Designing a minibinder for AIM2

The target is interferon-inducible protein AIM2 from Dissostichus eleginoides.

Target sequence: MVDVLLLRTLEDLGKEDYEKFKWFLNQENLAGVEPIAWSKLQYASRIETVSQMTRSYGKETAMKVAVEILKKMKNMYAAEELTKKYAAASPPASSPPASSPPAASPPAASPPAASPQLPTRFRLRTGV

Starting binder sequence: SLSPREEMEAAYMAVYQYGEGDPAARRRGETLYENWKRTRDARYFNAMMRLYRFLVARARARAQ

Nothing here is measured by experiment; all structures and binding effects are computational predictions.

1. If you try Y52V in the binder, what would you anticipate for binding? A predicted decline. Y52, in the binder's third helix, rests against the target's L118 and F122, whereas valine reaches only F122. The binder also shifts, and its Y12 loses the target's L7. The shorter side chain probably covers too little of this hydrophobic patch.

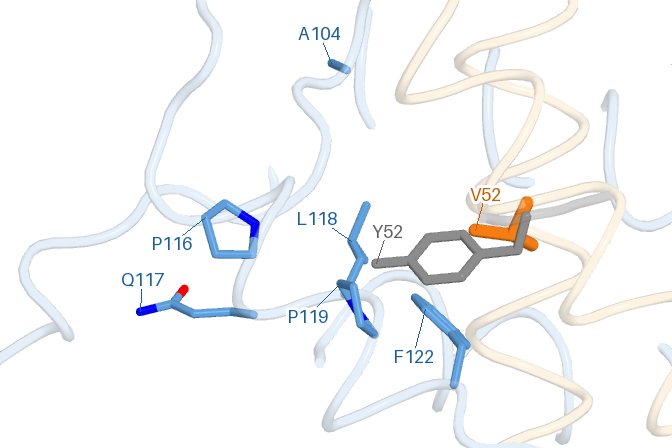
Y52V near target L118 and F122, with the old side chain gray, the new one orange and target residues blue. Here and below, any dashes link polar atoms that lie close in one sampled model; only those that persist from model to model count as bonds in the text.

2. Does Y12L cost us anything in binding? Yes, the predicted loss is large. Y12, in the binder's first helix, lies against the target's L7 and I47, and with leucine there the complex cannot be modelled with confidence. Both side chains can make hydrophobic contacts, so the tyrosine's size or flat ring may be what matters.

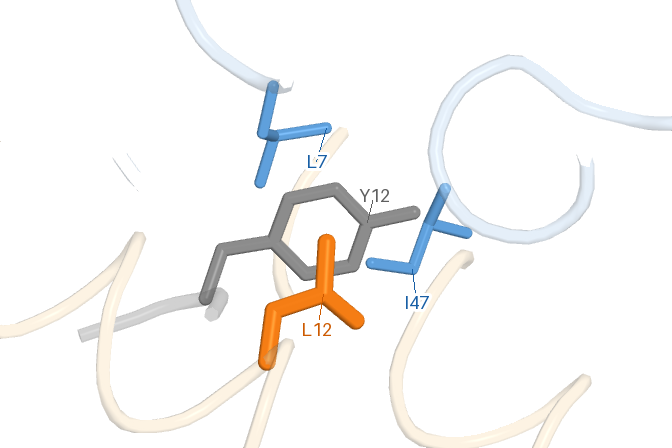
Y12L beside target L7 and I47.

3. Consider E7Q, E30D and A42P together. Do they raise, lower or preserve binding? They lower it, in the prediction. The binder's E7 forms a salt bridge with the target's R125, and A42 leans on the same arginine; neither replacement keeps a steady contact. In the binder's second helix, E30 grazes target S45, while D30 grazes I47. The binder docks differently, and the blame cannot be assigned to one change.

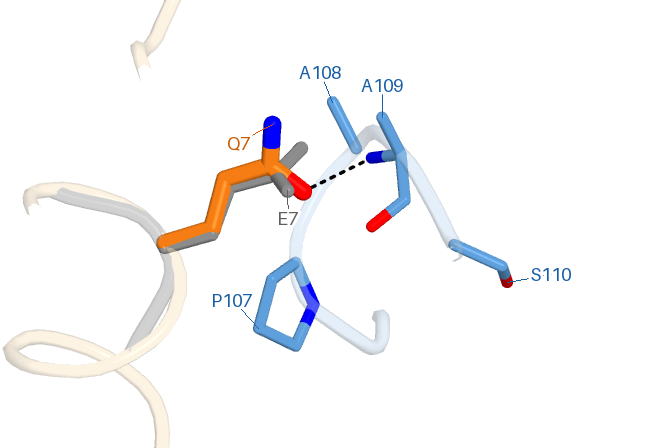
E7Q near target P107, A108, A109 and S110, with the old binder laid onto the new pose.

4. Would the F45Q variant outcompete the best design so far? Plausibly it would, as its predicted binding is better. F45, in the binder's third helix, lies against target R125, while glutamine has no lasting contact and the binder moves. The contacts do not explain the gain, though they suggest this one is dispensable. F45Q is carried forward.

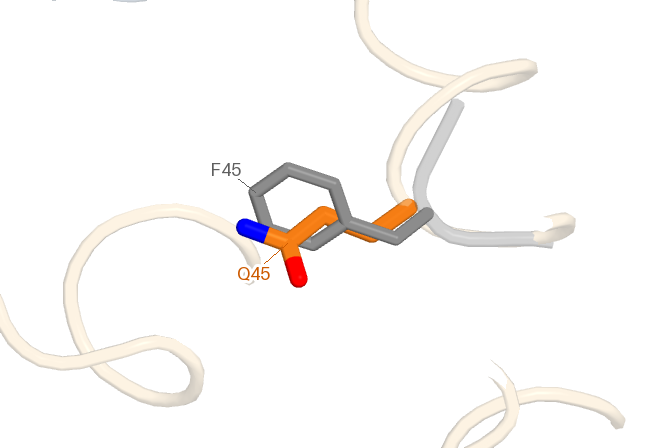
F45Q, with the old binder laid onto the new pose and no target residue close enough to draw.

5. Up, down or flat: how do R5K, A14S and T31A affect binding? Predicted binding goes sharply down. The binder's R5 rests against target R8, despite their like charges, and forms a salt bridge with D12; lysine only brushes D12. Binder positions 14 and 31 have no steady contact before or after. As the binder shifts, its E6 pairs with target R8 and its E34 nears the similarly charged E11. Losing the arginine is a plausible cause, but it is not tested alone.

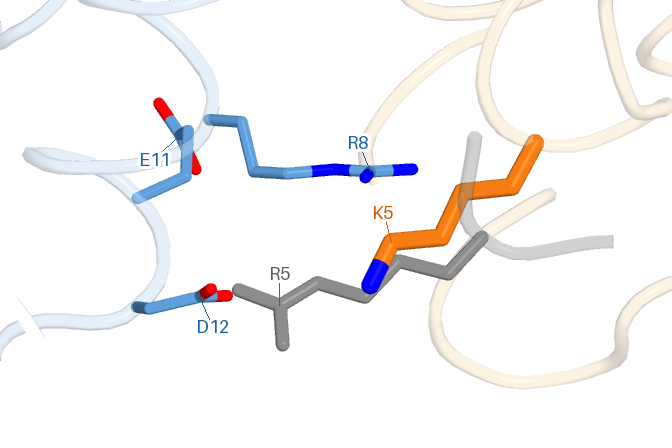
R5K beside target R8, E11 and D12.

6. Is there any binding benefit from E6A, E20Q and Y33G? None; together they are a severe predicted liability. The binder's E6 only skims target R8, but its loop residue E20 has a salt bridge with R55, and Y33 both touches and hydrogen-bonds to E11. The variant yields no reliable complex. It gives up two charges and a ring, and glycine may also loosen the second helix, so several causes are possible.

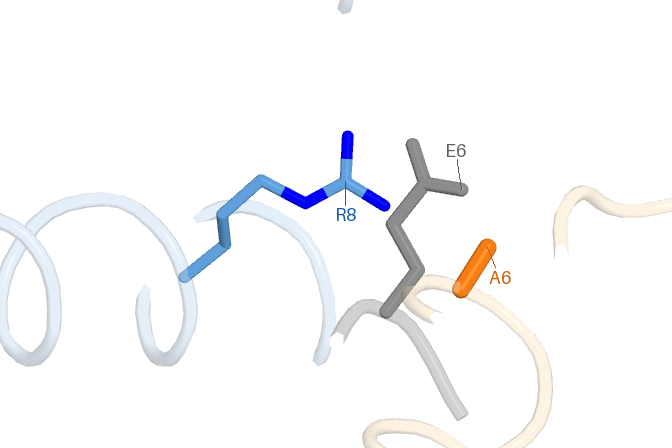
E6A beside target R8.

7. What would you expect from Y33H by itself? A decline in predicted binding. Histidine still lies against the target's E11 but lacks the tyrosine's hydrogen bond to it. The binder shifts and gains a salt bridge from its E6 to target R8. In this setting, the new pair apparently does not make up for the lost bond.

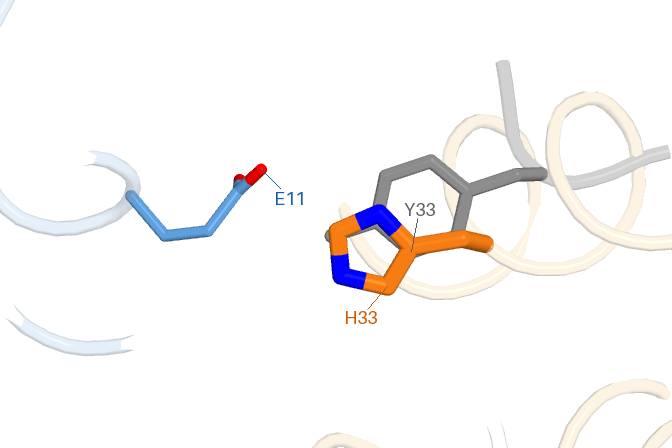
Y33H beside target E11.

8. Do E6K, E20I and M49Y cost us anything? Yes, some predicted binding is lost. At binder position 6, lysine brushes target R8 as glutamate does, though now with a matching charge. Isoleucine gives up E20's salt bridge with target R55. Y49 reaches target F122, where M49 has no steady contact, and the binder moves. The less favorable charges may outweigh that added aromatic contact.

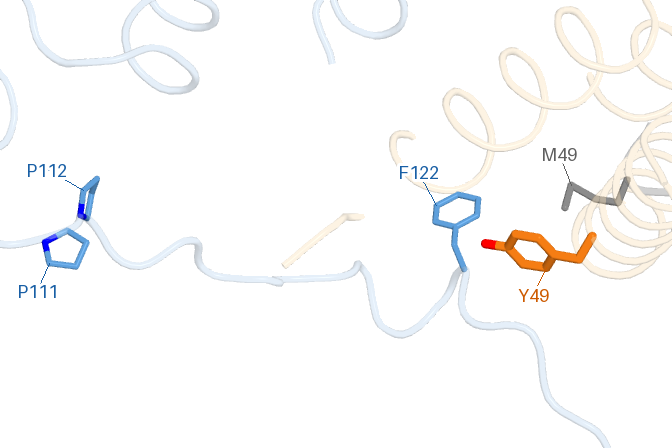
M49Y near target P111, P112 and F122.

9. Take R5K, R26F and E30N. Is binding raised, lowered or preserved? It is predicted to be greatly lowered. Beforehand, the binder's R5 engages target R8 and D12, R26 sits near the positive R55, and E30 lightly touches S45 and I47. Afterward, no dependable binding arrangement emerges. Removing a likely repulsion at position 26 does not rescue this combination, which again includes R5K.

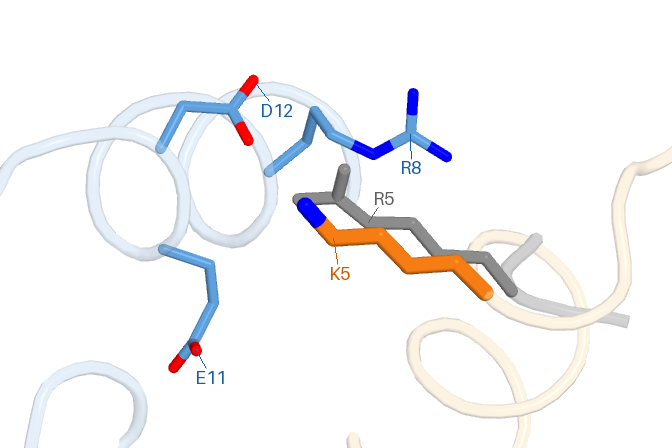
R5K near target R8, E11 and D12, with the variant laid onto the earlier design's pose.

10. Would E30D alone beat the best design so far? No, it is predicted to lose. The binder's E30 grazes target S45 and I47, and the shorter aspartate grazes only I47. The binder also resettles, costing M13 its contact with target V4 and Y33 its hydrogen bond to E11. A change that keeps the charge at a marginal contact can apparently still disturb the fit elsewhere.

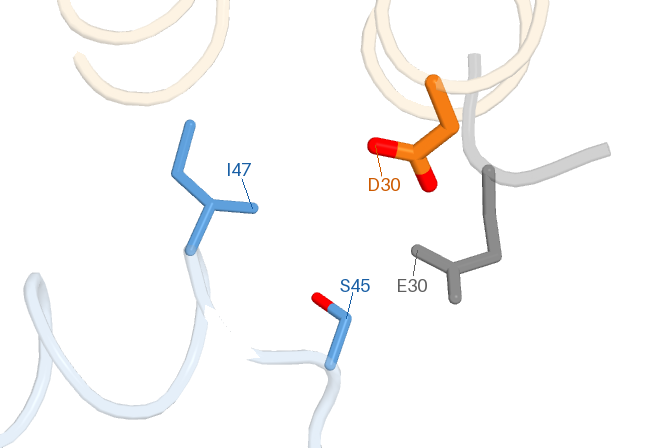
E30D beside target S45 and I47.

11. Does R53N send binding up, down or leave it flat? Flat, by the prediction. R53, in the binder's third helix, has no steady partner, and asparagine just brushes target R123 as the binder shifts. This position seems to contribute little, and the change is not kept.

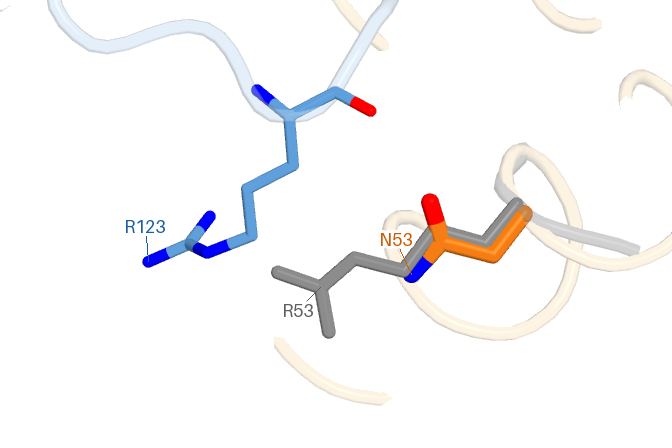
R53N near target R123, with the old binder laid onto the new pose.

12. Any benefit from Y33R? None; it is a large predicted liability. Arginine replaces the tyrosine's hydrogen bond and close fit with a salt bridge to target E11, which sounds attractive. But the binder shifts: its R5 loses target R8 and D12, and its E9 no longer rests against R8, instead touching V4 and approaching the negative E11. A new hydrogen bond from binder Y16 to target E48 also appears. The new salt bridge seems to come at the expense of the first helix's fit.

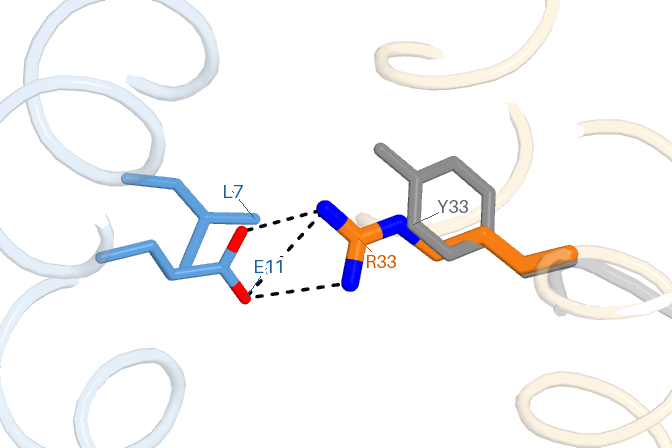
Y33R near target L7 and E11, with the old binder laid onto the new pose.

13. If you try R5K, E9G and Q17E, what would you anticipate? A steep predicted decline. All three lie in the binder's first helix, where R5 pairs with target D12, E9 touches L7 and forms a salt bridge with R8, and Q17 hydrogen-bonds to D3. The variant cannot be confidently placed on the target. Glycine removes a side chain and may weaken the helix, while E17 could repel D3, so R5K is only one suspect.

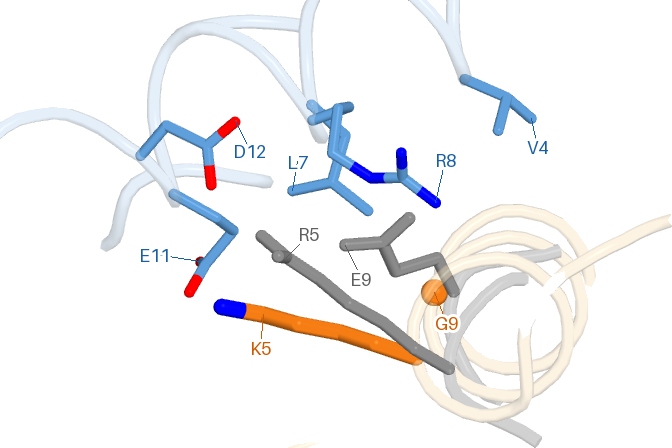
R5K and E9G near target V4, L7, R8, E11 and D12, with the variant laid onto the earlier design's pose.

14. Do E9L, Q17N and Y33H cost us anything? No, they bring a large predicted gain. The binder's L9 keeps the contacts with target L7 and R8 without the salt bridge. N17 only skims target D3, and H33 touches E11, both giving up hydrogen bonds. With the binder repositioned, its E6 pairs with target R8 and its M13 leaves V4. Leucine may suit L7 and the hydrocarbon stem of R8 better than glutamate does. Since Y33H alone lowers predicted binding, the gain probably depends on one or both companions, but neither is isolated. All three changes are carried forward.

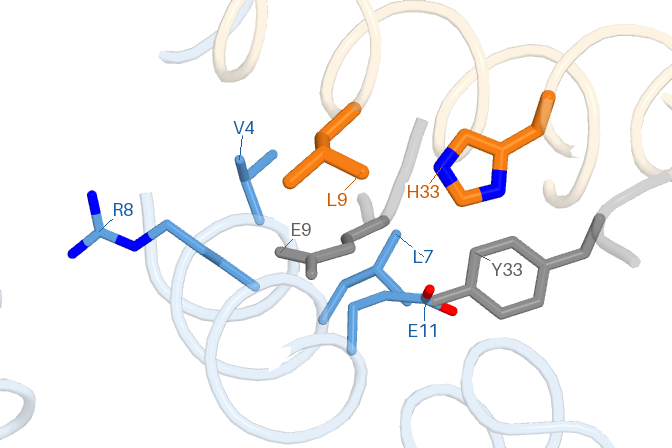
E9L and Y33H near target V4, L7, R8 and E11.

15. Consider A42E. Does it raise, lower or preserve binding? It preserves predicted binding. Neither alanine nor glutamate at this spot in the binder's third helix holds a contact with the target, although the binder moves. The added charge seems to have no partner, and the change is not kept.

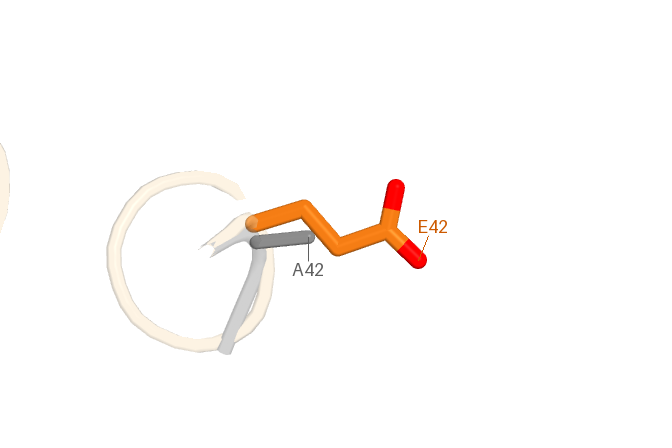
A42E, with the old binder laid onto the new pose and no target residue within drawing range.

16. Would a variant with R5L, E20R and R53L outcompete the best design so far? No, the prediction has it losing. The binder's L5 still touches target R8 but cannot pair with D12. At binder position 20, attraction to target R55 becomes a meeting of like charges, while position 53 stays out of contact. The shift also takes binder R26 away from R55. The two lost salt bridges are the likeliest explanation, though their effects cannot be separated.

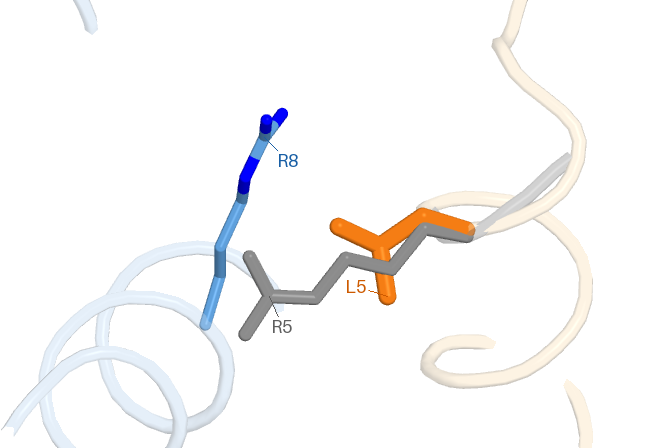
R5L near target R8, with the old binder laid onto the new pose.

17. Up, down or flat for M13F? Predicted binding stays flat. Phenylalanine in the binder's first helix touches the same target residues as methionine: D3, L7, I47 and V50. With the binder shifted, its E6 and L9 reach target V4 and its Y52 reaches L118, without a clear benefit. This site appears to accept either large hydrophobic side chain, and M13 stays.

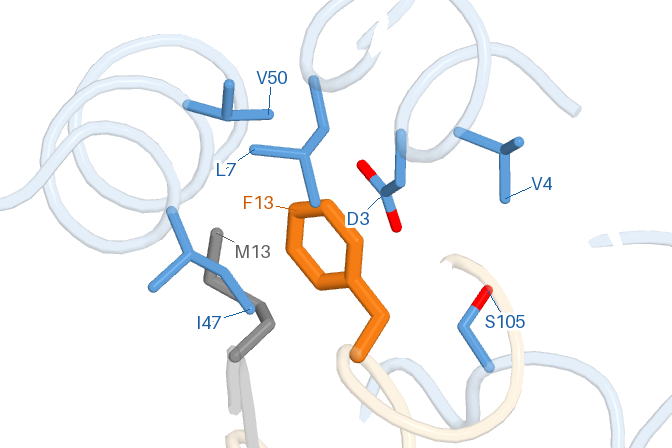
M13F among target D3, V4, L7, I47 and V50.

The best design overall is variant 14, which carries E9L, Q17N, Y33H and F45Q. Its interface is modelled confidently, and its predicted binding is far better than that of the starting binder.

Final binder sequence: SLSPREEMLAAYMAVYNYGEGDPAARRRGETLHENWKRTRDARYQNAMMRLYRFLVARARARAQ

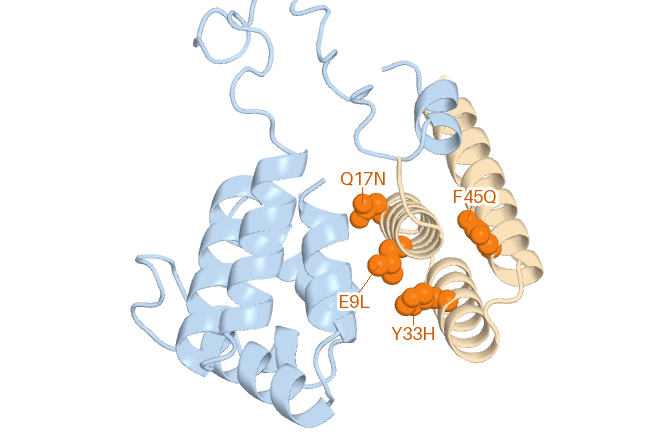
The final complex, with the target pale blue, the binder pale orange and side chains that differ from the start as orange spheres.

What does this target want from a binder? The predictions favor a first helix that lays large hydrophobic side chains across the target's helices. Binder L9 meets L7 and R8, M13 covers D3, L7, I47 and V50, Y12 meets I47, and Y16 lies along I47, E48 and S51. Position 13 accepts phenylalanine, while position 12 does far better with tyrosine than leucine.

Around that core, the predictions favor complementary charges: binder R5 with target D12, E6 with R8, E20 with R55, and K37 with E11. Every variant replacing R5 or E20 fares worse, although always with other changes present. Binder position 33 favors a ring against target E11, either tyrosine or, alongside L9 and N17, histidine. The third helix's contacts near the target's C-terminus are absent from the final interface, and glutamine is preferred to phenylalanine at binder position 45.

The predictions argue against arginine at binder position 33, shortening E30 to aspartate and, in the starting design, trimming Y52 to valine. They also caution against judging a change by its own contact, since a new salt bridge can accompany a poorer fit across the rest of the interface.